Picture an isoleucine on a helix of the target, a greasy side chain with loops close by that carry acids, prolines and a threonine. What should a binder set against it, and what against its neighbors? The target is a serine/threonine protein kinase from Cystobacterineae, and the sequence shown may be only one domain of it.

Target sequence: MLPMNATRLPSLVLISCLGFGCTASGVSIRPDGGPGPQPCSEKALEAMKILQLRPGDSSSAEIDANQSHQQGITVNDGPVESYLTEDLGPLSPVTRLYGQIWTGGPNVVIRYYEARPPDGETIPICAVARLGRGGLLKKPGPRPGSAVLEFSRTGIYIVDSFR

The binder is a nanobody, numbered straight along its chain.

Starting nanobody: QVQLQESGGGLEQPGGSLRLSCATSGVILNKYIVGWYRQAPGKQRELVATFTFGDRTIYADFVEGRFTISRDNAKNTVYLQMNGLRPEDTAVYYCHALRFYGSGADSDSYWGQGTQVTVSS

That isoleucine is the target's I50. Beside it on helices lie K43, E46, A47 and L51; loops bring D87, P90, L91, P117, E121, I123 and P124; a strand adds E114. Every structure and every binding outcome here is calculated, not measured. Each variant is built on the template, meaning the best design so far, and every swap is in the nanobody.

What happens if Y32T in CDR1 is joined to R99E and G104S in CDR3?

Result: a large predicted loss, so the template stays. In the template, R99 forms a salt bridge with the target's E121, G104 lightly touches K43, T122, I123 and P124, and Y32 has no lasting contact. The variant gets no reliable pose, so its new contacts can't be read. A likely contributor is R99E, which puts acid near acid, though the three swaps aren't separated.

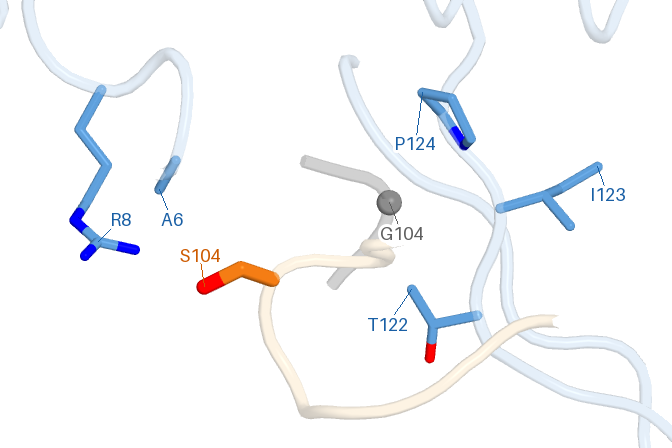
G104S from the Y32T+R99E+G104S variant, laid onto the earlier pose, with the old side chain gray, the new one orange and target residues such as T122, I123 and P124 blue. These views use one predicted model apiece and draw its polar contacts as dashes; only those that persist from model to model count as bonds in the text.

Now CDR2: how does F53I+G54R fare?

Result: it is predicted to bind far worse, and the template is unchanged. F53 packs against L51, P90, L91, P117 and I123 of the target, while G54 only grazes D119. With the swaps, no dependable placement emerges. Isoleucine is greasy but has no aromatic ring, which may matter in this pocket; the part played by G54R stays unknown.

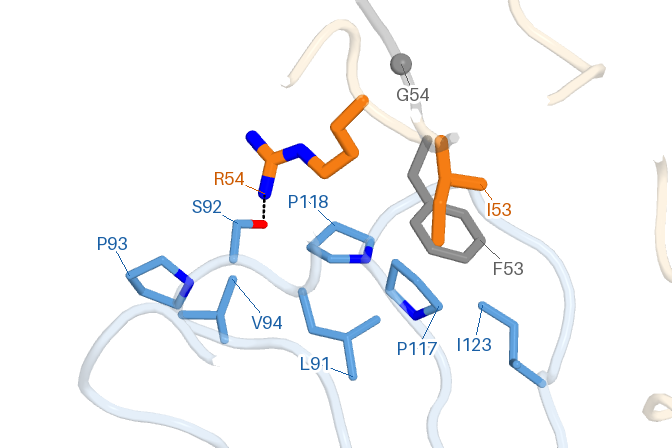
F53I+G54R beside the target's L91, P117 and I123.

Would K31H in CDR1, with F100Y and S103R in CDR3, help or hurt?

Result: a predicted gain, and this variant becomes the template. Y100 keeps the packing F100 had on A47, I123 and P124. S103 had merely brushed E114 and T122; R103 packs on both and on the target's Y98, and forms a salt bridge with E114. H31 loses a faint touch on E121. The new pairing of opposite charges may help, but the swaps came together.

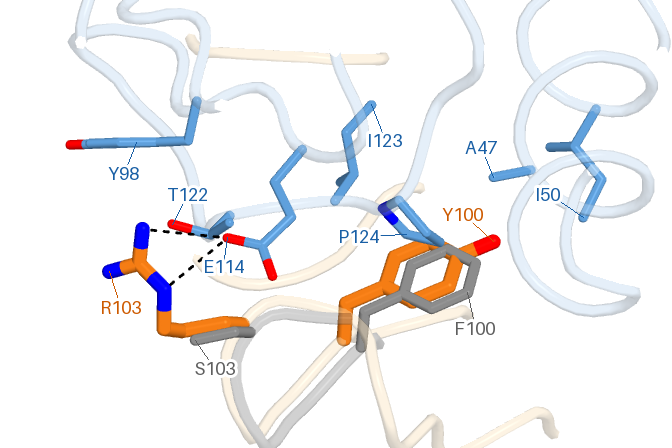
F100Y+S103R near the target's A47, E114, T122 and I123.

What if the side chains shrink at three places, with F53L+L98A+R103V?

Result: the predicted loss is large, and the template holds. F53 has its broad greasy contact, L98 packs on I50, and R103 pairs with E114. None of the replacements can be placed with confidence. The variant gives up a ring, greasy bulk and a positive charge at once, so any of these could plausibly contribute.

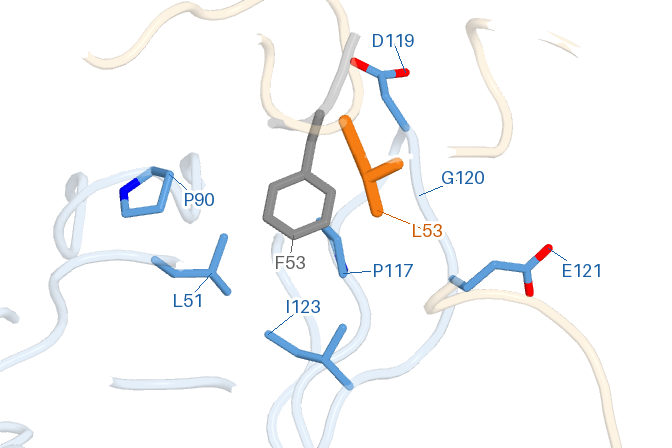
F53L, laid onto the earlier pose, near the target's L51, P90, P117 and I123.

Does F53L do any better in other company, as F53L+R103I+G104N?

Result: no, it is predicted to bind far worse, and the template remains. At stake are F53's packing, R103's salt bridge with E114, and a backbone-to-backbone hydrogen bond between G104 and T122. The computed pose is again too uncertain to show what replaces them. R103I removes a charge that faces an acid, one possible reason among three swaps.

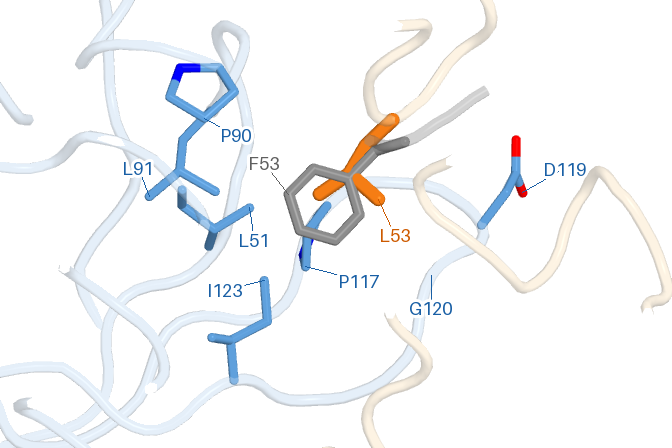
F53L near the target's L51, P90, L91 and I123.

Can Y100I+R103Y, both in CDR3, hold the site?

Result: a large loss is predicted, so neither swap is kept. Y100 packs on A47, I123 and P124, and R103 still bridges to E114. The variant yields no trustworthy arrangement. Isoleucine is greasy enough for the patch but lacks the ring, so aromaticity may count here; the loss of arginine's charge is mixed in with it.

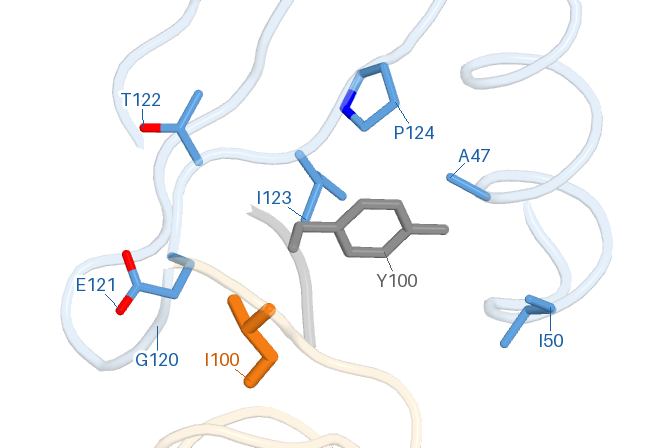
Y100I, laid onto the earlier pose, near the target's A47, I123 and P124.

What does one small trim do, L98V in CDR3?

Result: it is predicted to bind better, and V98 enters the template. The contacts don't explain why: L98 packs on I50, while V98 touches it only lightly. Valine is still greasy, so the character of the spot is kept with a little less bulk. Here the swap stands alone, so the gain belongs to it.

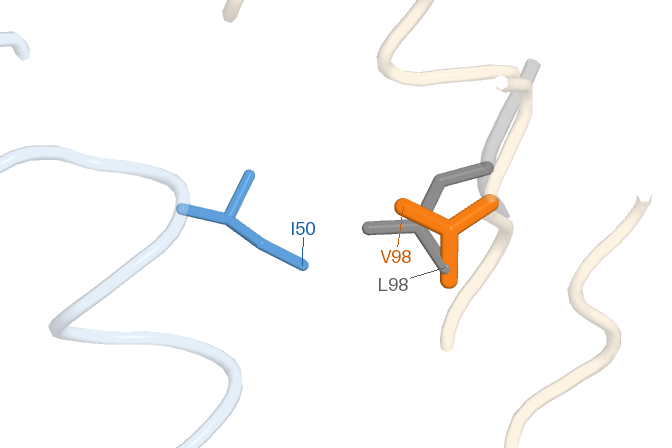
L98V facing the target's I50.

And a deeper trim in CDR1, I33A?

Result: a large predicted loss; the template keeps I33. That isoleucine has only light contact with I50 and L51, yet the variant reaches no firm pose. Alanine offers much less greasy surface, which may be the cause, although such slight contacts don't account for so large an effect.

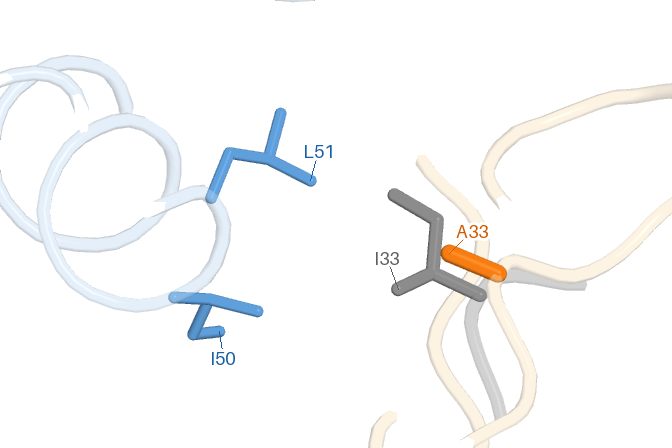
I33A near the target's I50 and L51.

Suppose the positive charge is kept at one CDR3 position and another is added next door: R103K+G104R?

Result: far worse binding is predicted, and the template stands. R103 now packs on E114, and G104 skims K43, T122, I123 and P124. The variant's own contacts can't be trusted. Lysine keeps the charge at 103, so lost charge is no explanation there; G104R may suffer from its bulk and from a positive charge close to K43.

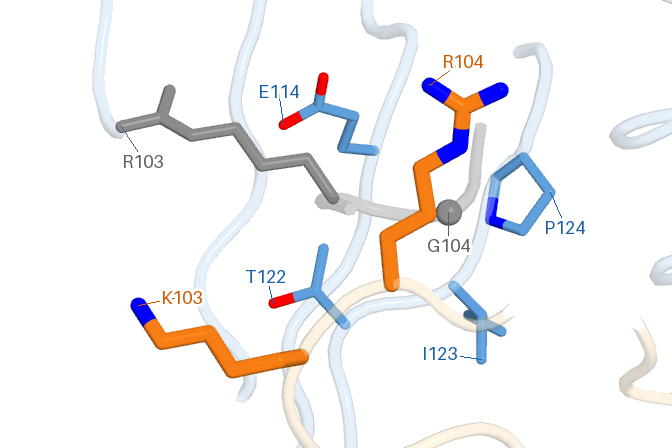
R103K+G104R, laid onto the earlier pose, near the target's E114, T122, I123 and P124.

What if the glycine in CDR2 gains a polar side chain, G54N?

Result: a predicted loss, so G54 stays. Curiously, the contacts look richer. G54 just grazes D119, whereas the side chain of N54 hydrogen-bonds to the backbone of P118, and I58 now packs on P90. Nothing in these contacts explains the loss, but it belongs to this swap alone.

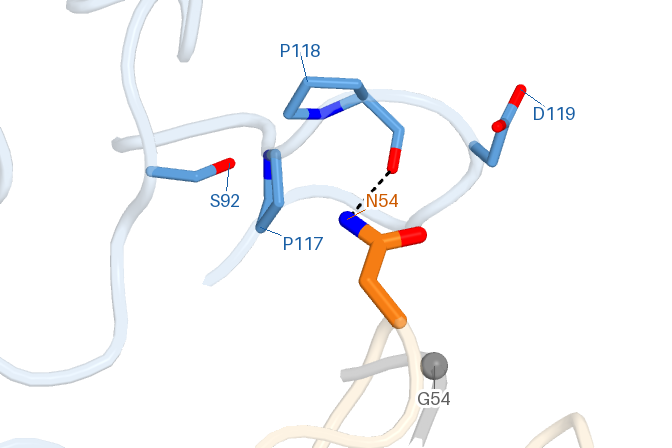
G54N near the target's P117, P118 and D119.

How about two tyrosines and a serine in CDR3, H96Y+V98Y+R99S?

Result: it is predicted to bind far worse, and the template is kept. H96 and V98 each touch I50 lightly, and R99 holds its salt bridge with E121. No pose is secure enough to show what the new residues do. Serine is uncharged and can't form that bridge, a reasonable suspect, though two bulky rings arrive with it.

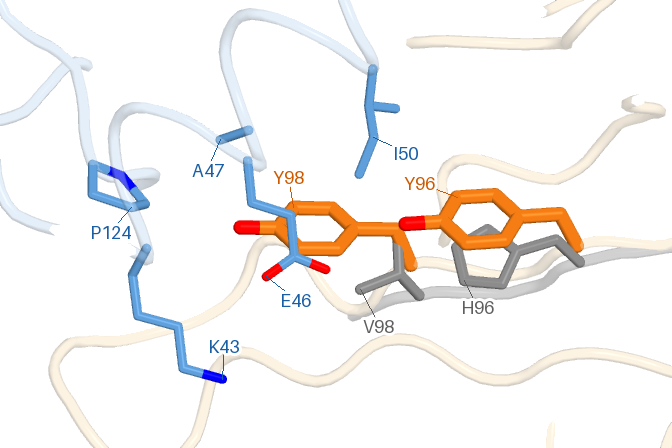
H96Y+V98Y near the target's K43, A47 and I50.

Can extra contacts be bought with H31R in CDR1 and T50F in CDR2?

Result: the contacts arrive, but the outcome is a predicted loss, and the template doesn't change. H31 and T50 have only slight contact with E121 and I50. R31 forms a salt bridge with E121, and F50 packs on I50. L47 turns from Q52 to I50, and S107 packs on K43. The listed contacts don't explain the loss.

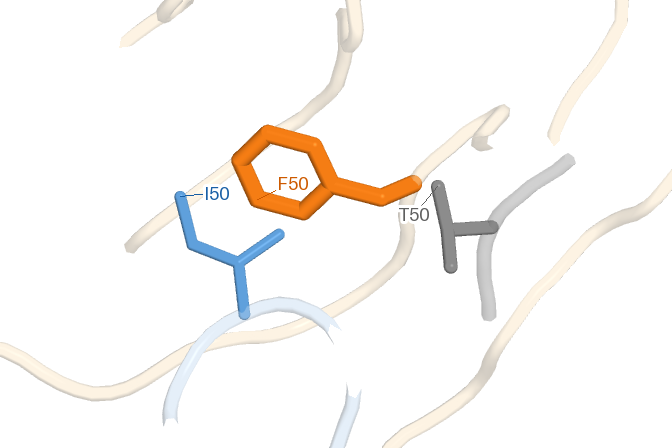
T50F facing the target's I50.

What does reversing a charge do in CDR2, R56E?

Result: a large predicted loss, and R56 remains. R56 forms a salt bridge with D87, hydrogen-bonds through its side chain to the backbone of P90, and packs on S92. E56 has no lasting contact. T52 also leaves P90, while I58 packs there, Y100 hydrogen-bonds to E46, and R103's backbone bonds to E114. Repulsion between E56 and D87 is the likely reason, with no other swap to share it.

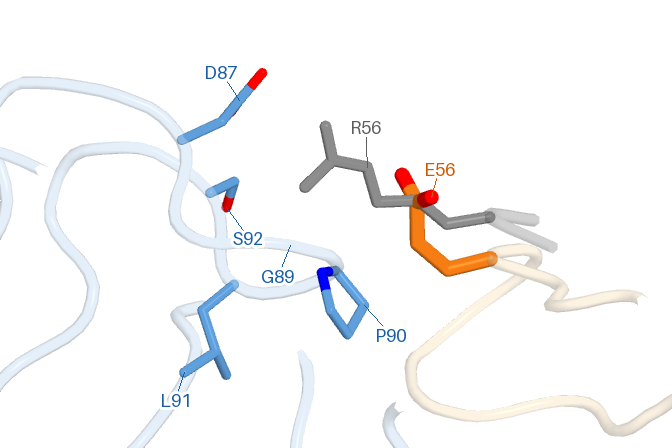
R56E near the target's D87, P90 and S92.

Is a gentler set tolerated, F53H+R56K+R103S?

Result: predicted binding is about level with the template, which is retained. The pose shifts. H53 still packs on P90, L91 and P117, and its side chain hydrogen-bonds to the backbone of P90, but L51 and I123 are lost. K56 only skims P90, without the D87 bridge. S103 bonds to E114 through its backbone. L47 leaves Q52, and Y100 leaves I123. Histidine is also aromatic, which may soften the change at 53.

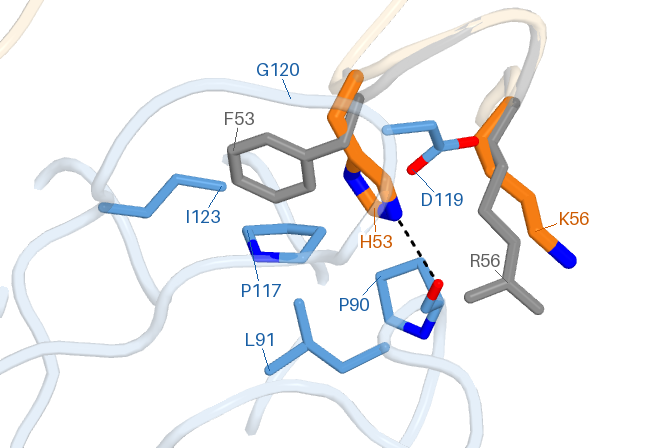
F53H+R56K, with the old binder laid onto the new pose, near the target's P90, L91 and P117.

What if the CDR3 glycine becomes the stiffest residue, G104P?

Result: it is predicted to bind far worse, and G104 is retained. The binder shifts: P104 packs on the target's R130 and Y157, away from the earlier site. F53 loses I123, and the salt bridges from R56 to D87 and from R99 to E121 both vanish. Proline's rigidity probably doesn't suit the loop here, and no other swap is involved.

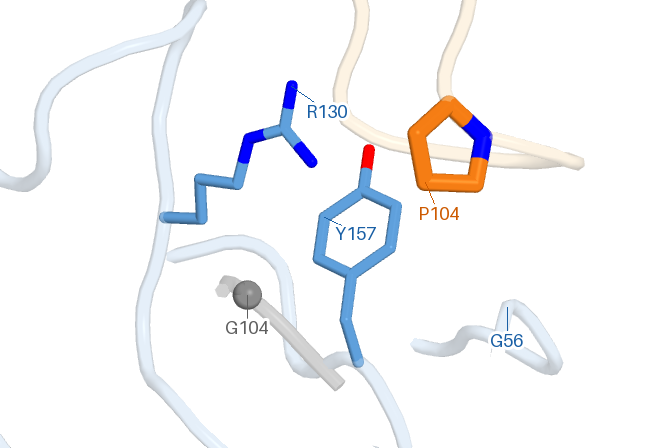
G104P, with the old binder laid onto the new pose, near the target's R130 and Y157.

Would a greasier CDR3 do better, with Y100F+G104I+A105L?

Result: no, a predicted loss, and the template carries on. F100 keeps all of Y100's packing and adds I50. I104 and L105 just touch K43, so their added greasy bulk finds little use. I58 packs on P90, and G102 gains a backbone-to-backbone hydrogen bond with T122. These contacts don't explain the loss, and the three swaps share it.

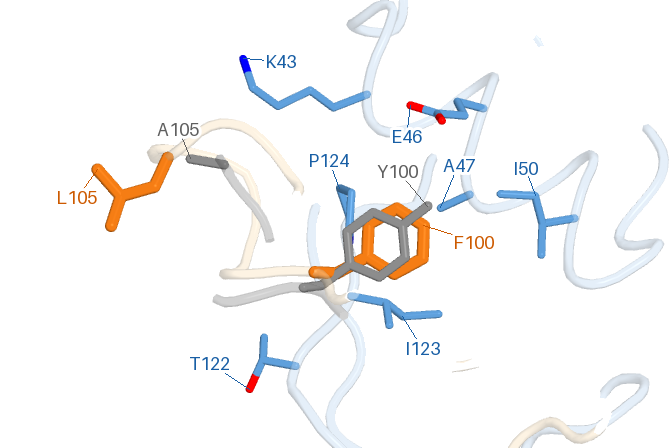
Y100F+A105L near the target's K43, A47, I50 and I123.

What about G54A+Y59H in CDR2 with Y100R in CDR3?

Result: the predicted loss is large, and none of the three is adopted. G54 has its light touch on D119, Y59 has no steady partner, and Y100 packs on A47, I123 and P124. The replacements never settle into a believable pose. Arginine brings charge and no ring to a mostly greasy patch, a plausible but unisolated cause.

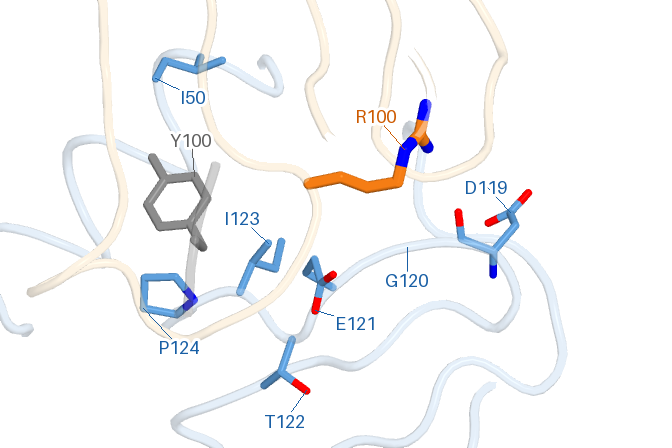
Y100R, laid onto the earlier pose, near the target's A47, I123 and P124.

And I58T in CDR2 with G104S in CDR3?

Result: a predicted gain, and this variant becomes the template. I58 packs on L51 and Q52; T58 keeps Q52 and takes up P90. S104 only touches K43. Elsewhere H31 hydrogen-bonds to E121, I33 packs on L51 and L47 on I50, while T52 loses P90 and R56 loses its bond to P90's backbone. Threonine's polarity may suit Q52, but the two swaps aren't separated.

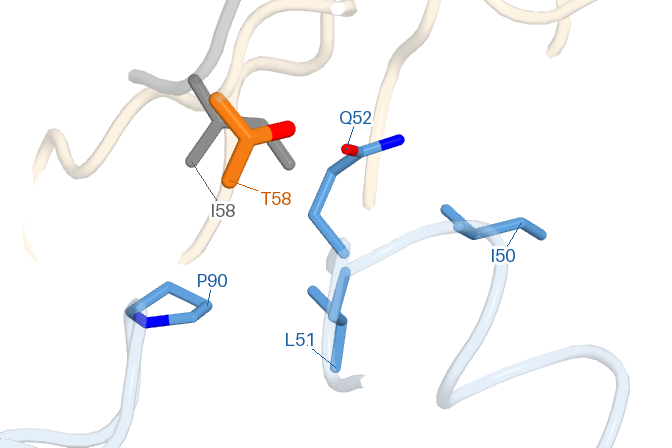
I58T near the target's I50, L51, Q52 and P90.

That last variant is the overall best, predicted to bind far better than the starting design. It carries K31H, I58T, L98V, F100Y, S103R and G104S.

Final nanobody: QVQLQESGGGLEQPGGSLRLSCATSGVILNHYIVGWYRQAPGKQRELVATFTFGDRTTYADFVEGRFTISRDNAKNTVYLQMNGLRPEDTAVYYCHAVRYYGRSADSDSYWGQGTQVTVSS

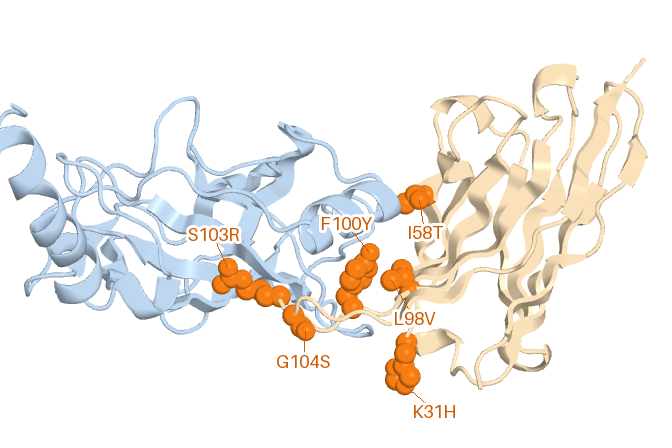
The whole final complex, target pale blue and binder pale orange, with the side chains that differ from the start as orange spheres.

So what does this target want from a binder? The predictions favor a greasy center with charges matched around it.

At 53, they favor an aromatic side chain against L51, L91, P117 and I123: phenylalanine is in the best design, histidine holds level in a mixed variant, and isoleucine and leucine appear only in large losses. At 100, tyrosine suits A47, I123 and P124, and in the final model it also hydrogen-bonds to E46. At 33, keep isoleucine near L51; alanine alone costs a lot. At 98, valine beats leucine near I50.

For charge, position 56 should not be acidic, since it faces D87. Arginine is the safe choice, and lysine is tolerated in one mixed variant. Arginine at 99 answers E121, and both replacements fall in large losses, though never alone. Arginine at 103 sits well by E114, but serine in a level variant suggests it isn't strictly required.

Leave 54 as glycine. At 104, avoid proline; serine appears in both a large loss and the final gain, so its effect depends on its company or is small. Threonine at 58 is promising but untested alone. Last, don't just count contacts: G54N and H31R+T50F both add some, and both are predicted to bind worse.